Side-chain changes in a nanobody designed against an acyl carrier protein

The target was an acyl carrier protein from Nocardioides.

Target sequence: MTENGRERIERILVQEWSELLPEATVEPSSNIFALGAHSLMIGRIASRCRARHGIDLEFAAFFELPVIRDLARSAAERAAAS

Starting nanobody, numbered sequentially along the chain: EVQLVESGGGVVQPGGSLRLSCAASGSITSINIVAWYRQAPGKQRELVALIFDENLIWSADSVKGRFTISRVNAKDTVYLQMNSLRPEDTALYYCYMKEIRRGSVDNYWGQGTLVTVSS

Predicted complex (target, then binder):
Amino acid sequence: MTENGRERIERILVQEWSELLPEATVEPSSNIFALGAHSLMIGRIASRCRARHGIDLEFAAFFELPVIRDLARSAAERAAAS
Amino acid sequence: EVQLVESGGGVVQPGGSLRLSCAASGSITSINIVAWYRQAPGKQRELVALIFDENLIWSADSVKGRFTISRVNAKDTVYLQMNSLRPEDTALYYCYMKEIRRGSVDNYWGQGTLVTVSS
């Protein structure tokens, strides 16, 4: 599993958000706030991404890049630069 | 229709303090996120601090421990207490509010209030 693939990070985010929002259809194009995300969910996603997948997501990024695809792209770019 | 009005900016010496205020006018019943952004000359606007719901308070590492965001829900007034100010904090500070409804997200910006940290 590559750590820096945009597609990998997208899939992980869709999976993790789908788990927390079981009544929603979560897709790479989804805006998490339009899906009803709240503060505790963001904390859980960030924690699980780090613990389970080795992906560090800045908290501010969720607010500035609320579309999953956009956040994944930013995260992949940051990981590749390190 | 929501209008945000900032106040409290000014000129202060390094190490000093300022308290910025933001008052929302109009009917606001569902604002979910309140925040402060800043923009220094020639730089991109950056998020400084935010409150999400009533439970999540976040601030950028560059201001952590020095700036405190707070909100008075009864008045929809947002504050930014800025302590231990440094020259690099010089910027135009913007109040920001986000209203999240099912299927839509609306953003509101203030006009900005200038903070200058200078000897």

All structures and outcomes described here were computed, so every shift in binding was a prediction and none a measurement.

The first mutant changed aspartate 53 to asparagine and asparagine 55 to aspartate, both in the nanobody's CDR2 loop, and it ranked worse than the starting design. Asp53 had hydrogen-bonded to the backbone and side chain of target Ser39, which Asn55 only grazed. The mutant could not be placed reliably on the target. Moving the negative charge may have weakened those bonds, although neither change was tested alone.

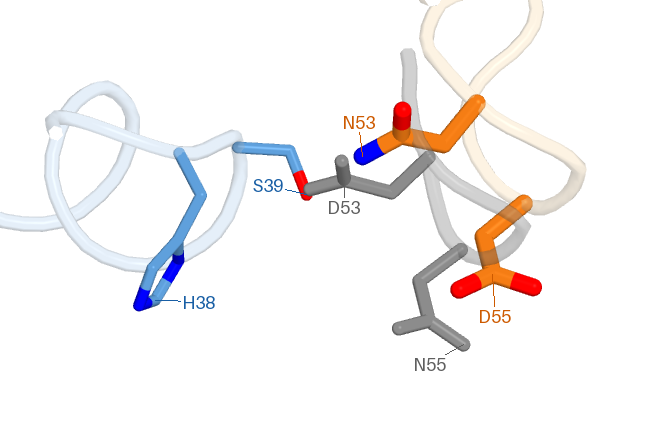
Aspartate 53 to asparagine and asparagine 55 to aspartate near target His38 and Ser39, with old side chains gray, new ones orange and target residues blue. The close-ups each come from a single predicted structure, whose polar contacts are dashed; a bond that most other predictions lack is treated as absent in the text.

When isoleucine 33 in CDR1 was changed to arginine, the modelled interface deteriorated. Ile33 had rested against the target's Phe33 and Phe63, whereas the arginine mutant had no dependable binding geometry. A long, charged side chain was probably a poor match for this hydrophobic patch.

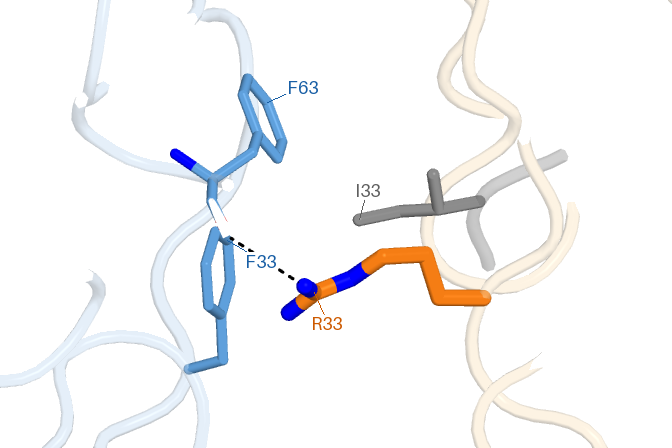
Isoleucine 33 to arginine, with target Phe33 and Phe63.

Changing tryptophan 58 to asparagine in CDR2 together with valine 105 to leucine in CDR3 decreased predicted affinity. Trp58 had covered target Phe59 and Ala60, while Val105 had made no persistent contact. The mutant's position was uncertain, and loss of the broad indole ring was the likelier, though unisolated, cause.

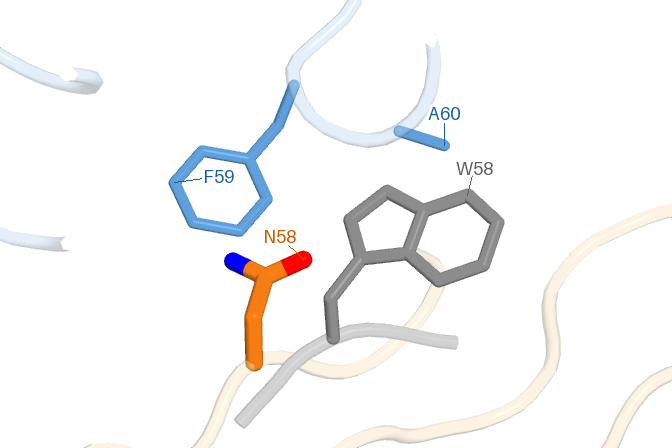
Tryptophan 58 to asparagine, with target Phe59 and Ala60.

A mutant changing isoleucine 33 to valine was inferior by the score. Valine kept the branched, hydrophobic character with one carbon fewer, yet no trustworthy complex emerged. Contact with target Phe33 and Phe63 apparently depended on reach and shape as well as hydrophobicity.

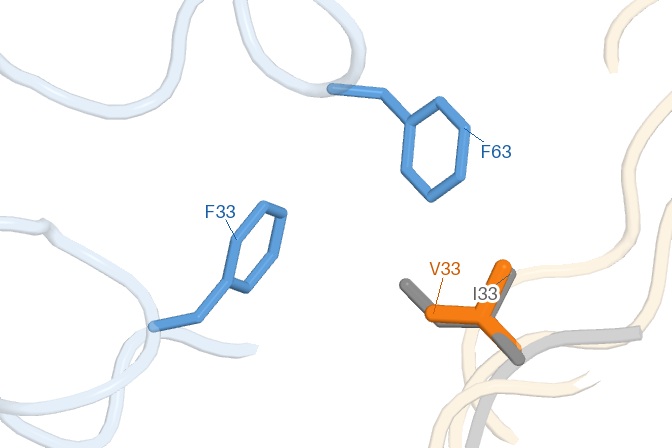
Isoleucine 33 to valine, beside target Phe33 and Phe63.

With aspartate 53 changed to glutamate, the nanobody ranked worse, and its placement was unresolved. The charge was preserved, so the extra methylene group may have carried the carboxylate beyond the position from which Asp53 had bonded to target Ser39.

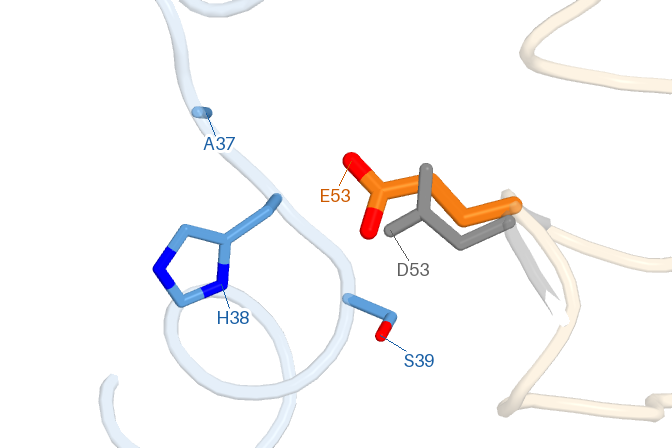
Aspartate 53 to glutamate, laid onto the earlier design's pose, with target Ala37, His38 and Ser39.

Predicted affinity decreased when tryptophan 58 alone was changed to threonine. No reliable arrangement replaced the tryptophan's contacts with target Phe59 and Ala60. Being a single change, this gave more direct support to the idea that the site needed a large nonpolar surface.

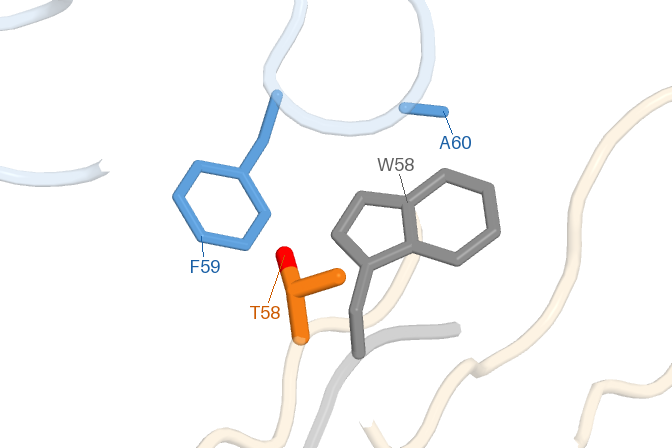
Tryptophan 58 to threonine, with target Phe59 and Ala60.

Leucine 50 to phenylalanine and phenylalanine 52 to arginine, combined in CDR2, gave a mutant that ranked worse. Leu50 had touched target Phe63, and Phe52 had lain among target Phe33, His38, Ser39, Ile42 and Phe63. The mutant's orientation was unclear, so crowding at position 50 could not be distinguished from an unsuitable positive charge at 52.

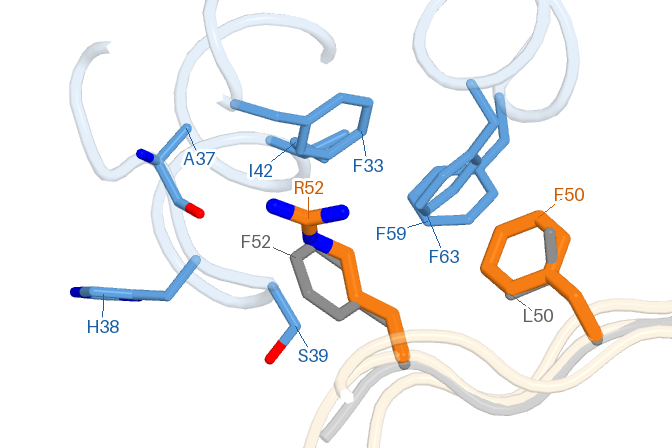
Phenylalanine 52 to arginine and leucine 50 to phenylalanine, laid onto the earlier design's pose, with target Phe33, His38, Ser39, Ile42, Phe59 and Phe63.

The change of phenylalanine 52 to histidine was inferior by the score and left the complex poorly defined. The smaller, more polar ring may have given up some of the packing around target Phe33, Ile42 and Phe63 without supplying a compensating interaction.

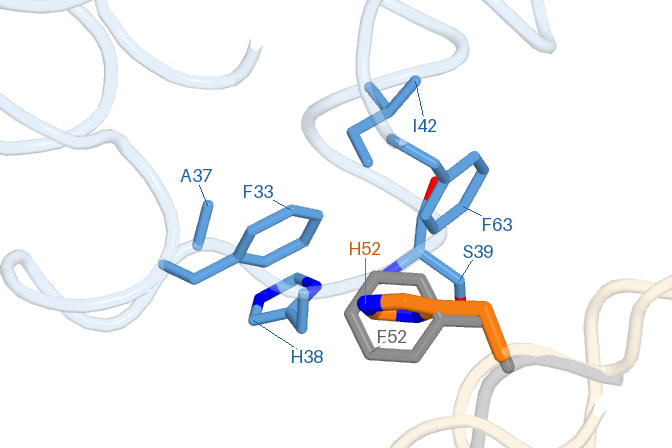
Phenylalanine 52 to histidine, laid onto the earlier design's pose, with target Phe33, His38, Ser39, Ile42 and Phe63.

On changing aspartate 53 to leucine and tryptophan 58 to tyrosine, the modelled interface deteriorated. Leucine's side chain could not hydrogen-bond to target Ser39, and tyrosine offered target Phe59 and Ala60 a smaller ring. Either could have explained why the mutant found no settled position.

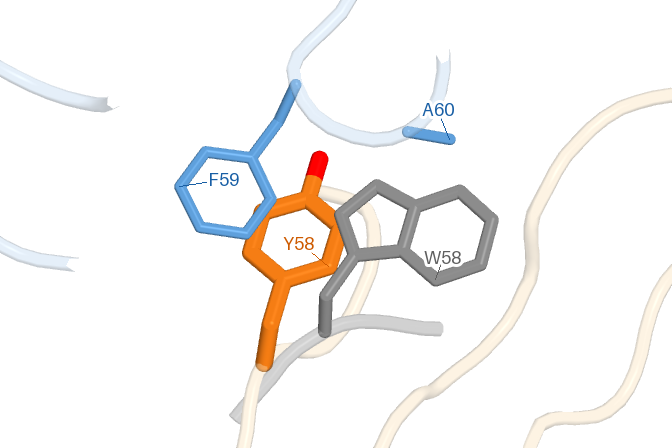
Tryptophan 58 to tyrosine, with target Phe59 and Ala60.

The mutant changing both phenylalanine 52 and aspartate 53 to serine ranked worse and was not docked with any certainty. Two short hydroxyl-bearing side chains presumably replaced neither the ring's packing nor the carboxylate's bonds to target Ser39. The starting nanobody remained the working design.

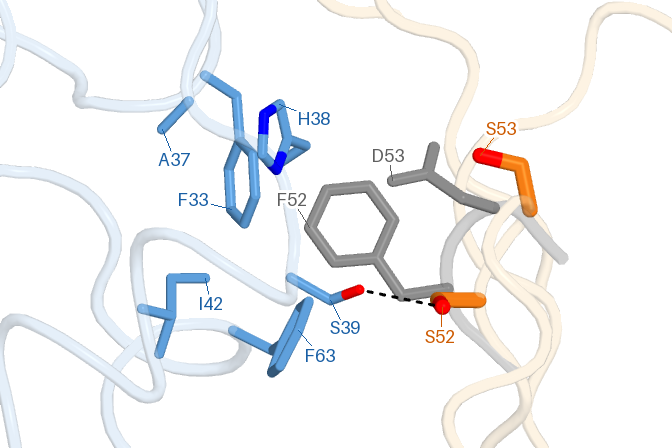
Phenylalanine 52 to serine and aspartate 53 to serine, with target Phe33, His38, Ser39, Ile42 and Phe63.

Changing phenylalanine 52 to glutamate and leucine 56 to phenylalanine, both in CDR2, increased predicted affinity. Glu52 gave up the ring's contacts with target Phe33, Ile42 and Phe63, but stayed against His38 and hydrogen-bonded to both the backbone and side chain of Ser39, while the nanobody's Asp53 lost a bond to that serine. Phe56 kept the leucine's contacts with target Ser39 and Phe59 and added Leu40. Elsewhere, the nanobody's Tyr37 met target Phe63, and its Lys98 and Val105 met target Phe33.

Target Ser39 lay at the start of a helix, where exposed backbone NH groups commonly favor a carboxylate, and this may explain why glutamate suited the site. The gain could not be assigned to either change alone, and both entered the working design.

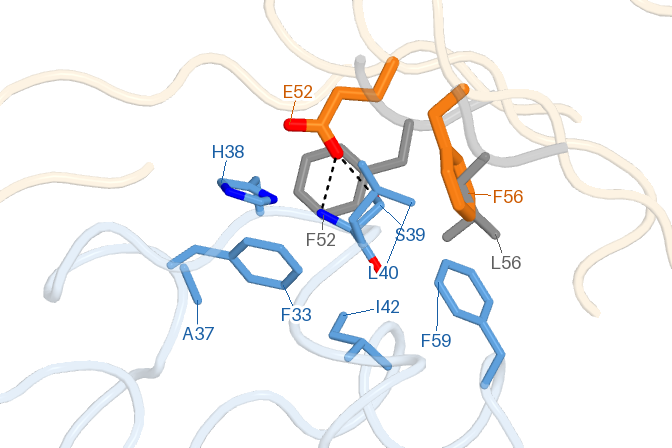
Phenylalanine 52 to glutamate and leucine 56 to phenylalanine, with target Phe33, His38, Ser39, Leu40, Ile42 and Phe59.

Isoleucine 33 to leucine, paired with isoleucine 100 to glycine in CDR3, was inferior by the score to this new working design. Leu33 still touched target Phe63, but neither changed position retained its contact with target Phe33. The nanobody's Tyr37 also lost target Phe63 and Glu64, and its Tyr96 lost Phe63. A new backbone hydrogen bond between nanobody Gly103 and target Ala34 apparently did not offset the reduced packing.

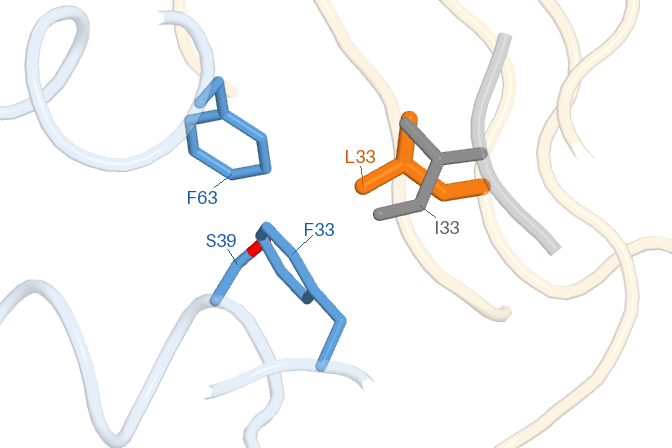
Isoleucine 33 to leucine, with target Phe33, Ser39 and Phe63.

Predicted affinity decreased sharply when glutamate 52 was changed to asparagine. Glu52 had lain against target His38 and bonded twice to Ser39, whereas the mutant could not be positioned convincingly. Asparagine is both shorter and neutral, so the result suggested that the glutamate's reach, its charge or both mattered greatly.

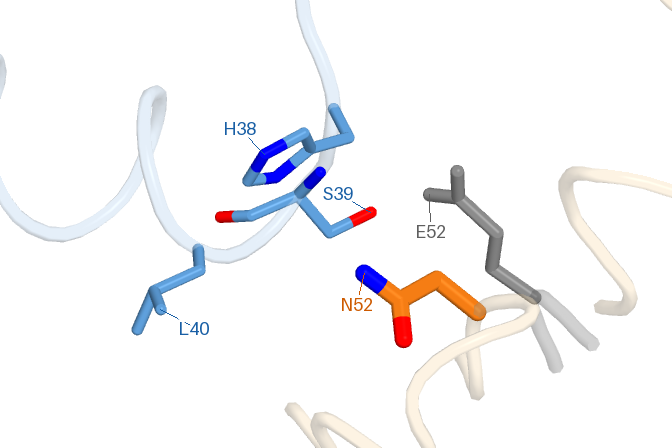
Glutamate 52 to asparagine, with target His38, Ser39 and Leu40.

With isoleucine 33 changed to histidine, the design ranked worse. His33 kept contact with target Phe33 and Phe63 and added a hydrogen bond to Ser39, but the nanobody's Glu52 no longer lay against target His38. The new bond may have come at the cost of disturbing the glutamate and placing a polar ring on a hydrophobic patch.

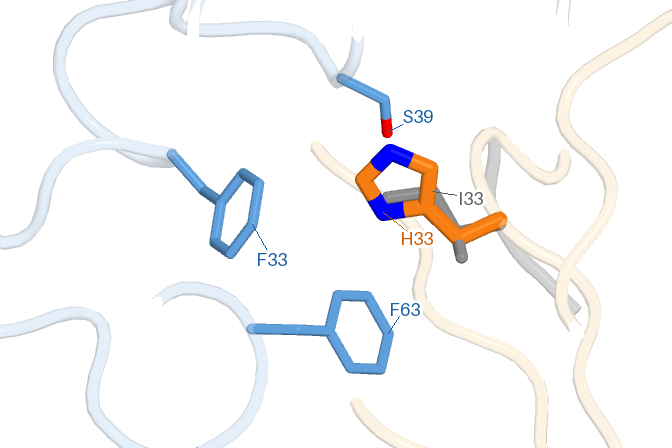
Isoleucine 33 to histidine, with target Phe33, Ser39 and Phe63.

The modelled interface improved when isoleucine 57 in CDR2 was changed to threonine. Neither residue made lasting contact with the target. Elsewhere, however, the nanobody's Ala35 came against target Phe63, and its Lys98 hydrogen-bonded to that residue's backbone. The effect was presumably indirect, perhaps a small adjustment of the binding face, and Thr57 was kept in the working design.

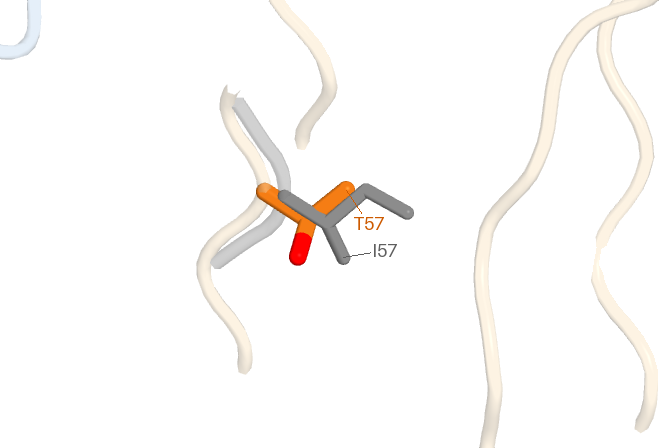
Isoleucine 57 to threonine, with no target residue close enough to be drawn.

Changing leucine 50 to valine gave a mutant that was superior by the score, and it too was retained. Leu50 had by then been in contact with both target Phe59 and Phe63, and Val50 touched the same pair. The contacts therefore did not explain the gain, although a more compact side chain may have fitted the two rings more easily.

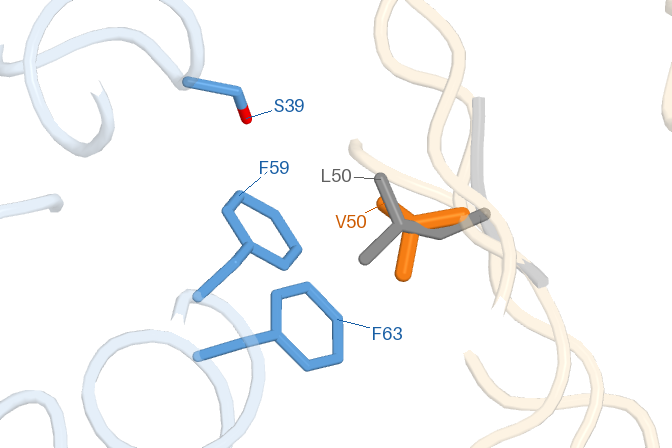
Leucine 50 to valine, with target Ser39, Phe59 and Phe63.

This mutant, carrying Val50, Glu52, Phe56 and Thr57, was the best design overall. It ranked far better than the starting nanobody, and its interface was predicted with confidence.

Final sequence: EVQLVESGGGVVQPGGSLRLSCAASGSITSINIVAWYRQAPGKQRELVAVIEDENFTWSADSVKGRFTISRVNAKDTVYLQMNSLRPEDTALYYCYMKEIRRGSVDNYWGQGTLVTVSS

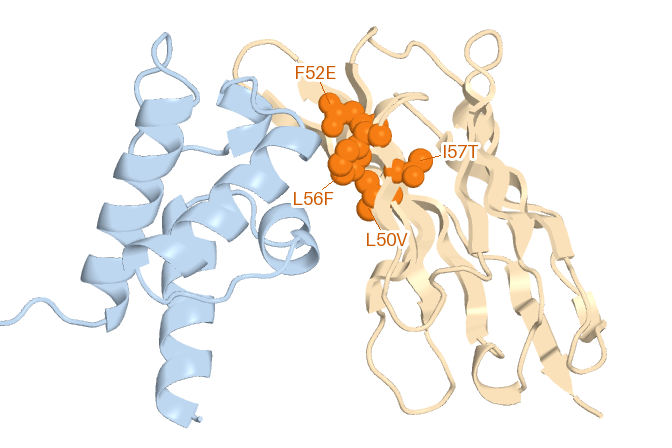
The whole final complex, with the target pale blue, the nanobody pale orange and side chains differing from the start as orange spheres.

Taken together, the predictions favored a binder that covered the target's three phenylalanines with well-fitted, largely nonpolar surfaces. Target Phe63 was surrounded by the nanobody's Ile33, Ala35, Leu47, Val50, Tyr96 and Lys98, and target Phe33 by its Ile33, Lys98, Ile100 and Val105. Target Phe59 was met by compact Val50 and aromatic Phe56 and Trp58, with Phe56 extending to target Leu40 and Trp58 to Ala60. The principal polar anchor appeared to be a glutamate at position 52 bonding to target Ser39. It was supplemented by hydrogen bonds from Lys98 to the backbone of target Phe63 and from framework Tyr37 to target Glu64. Away from the contacts, threonine was preferred to isoleucine at position 57.

The predictions disfavored every replacement tried for the nanobody's Ile33, even a conservative one, as well as smaller residues in place of Trp58 and, most strongly, asparagine in place of Glu52. They also favored leaving Asp53 alone, although it was varied only before Glu52 was introduced. Added hydrogen bonds were no guarantee of higher predicted affinity when existing packing was lost alongside them.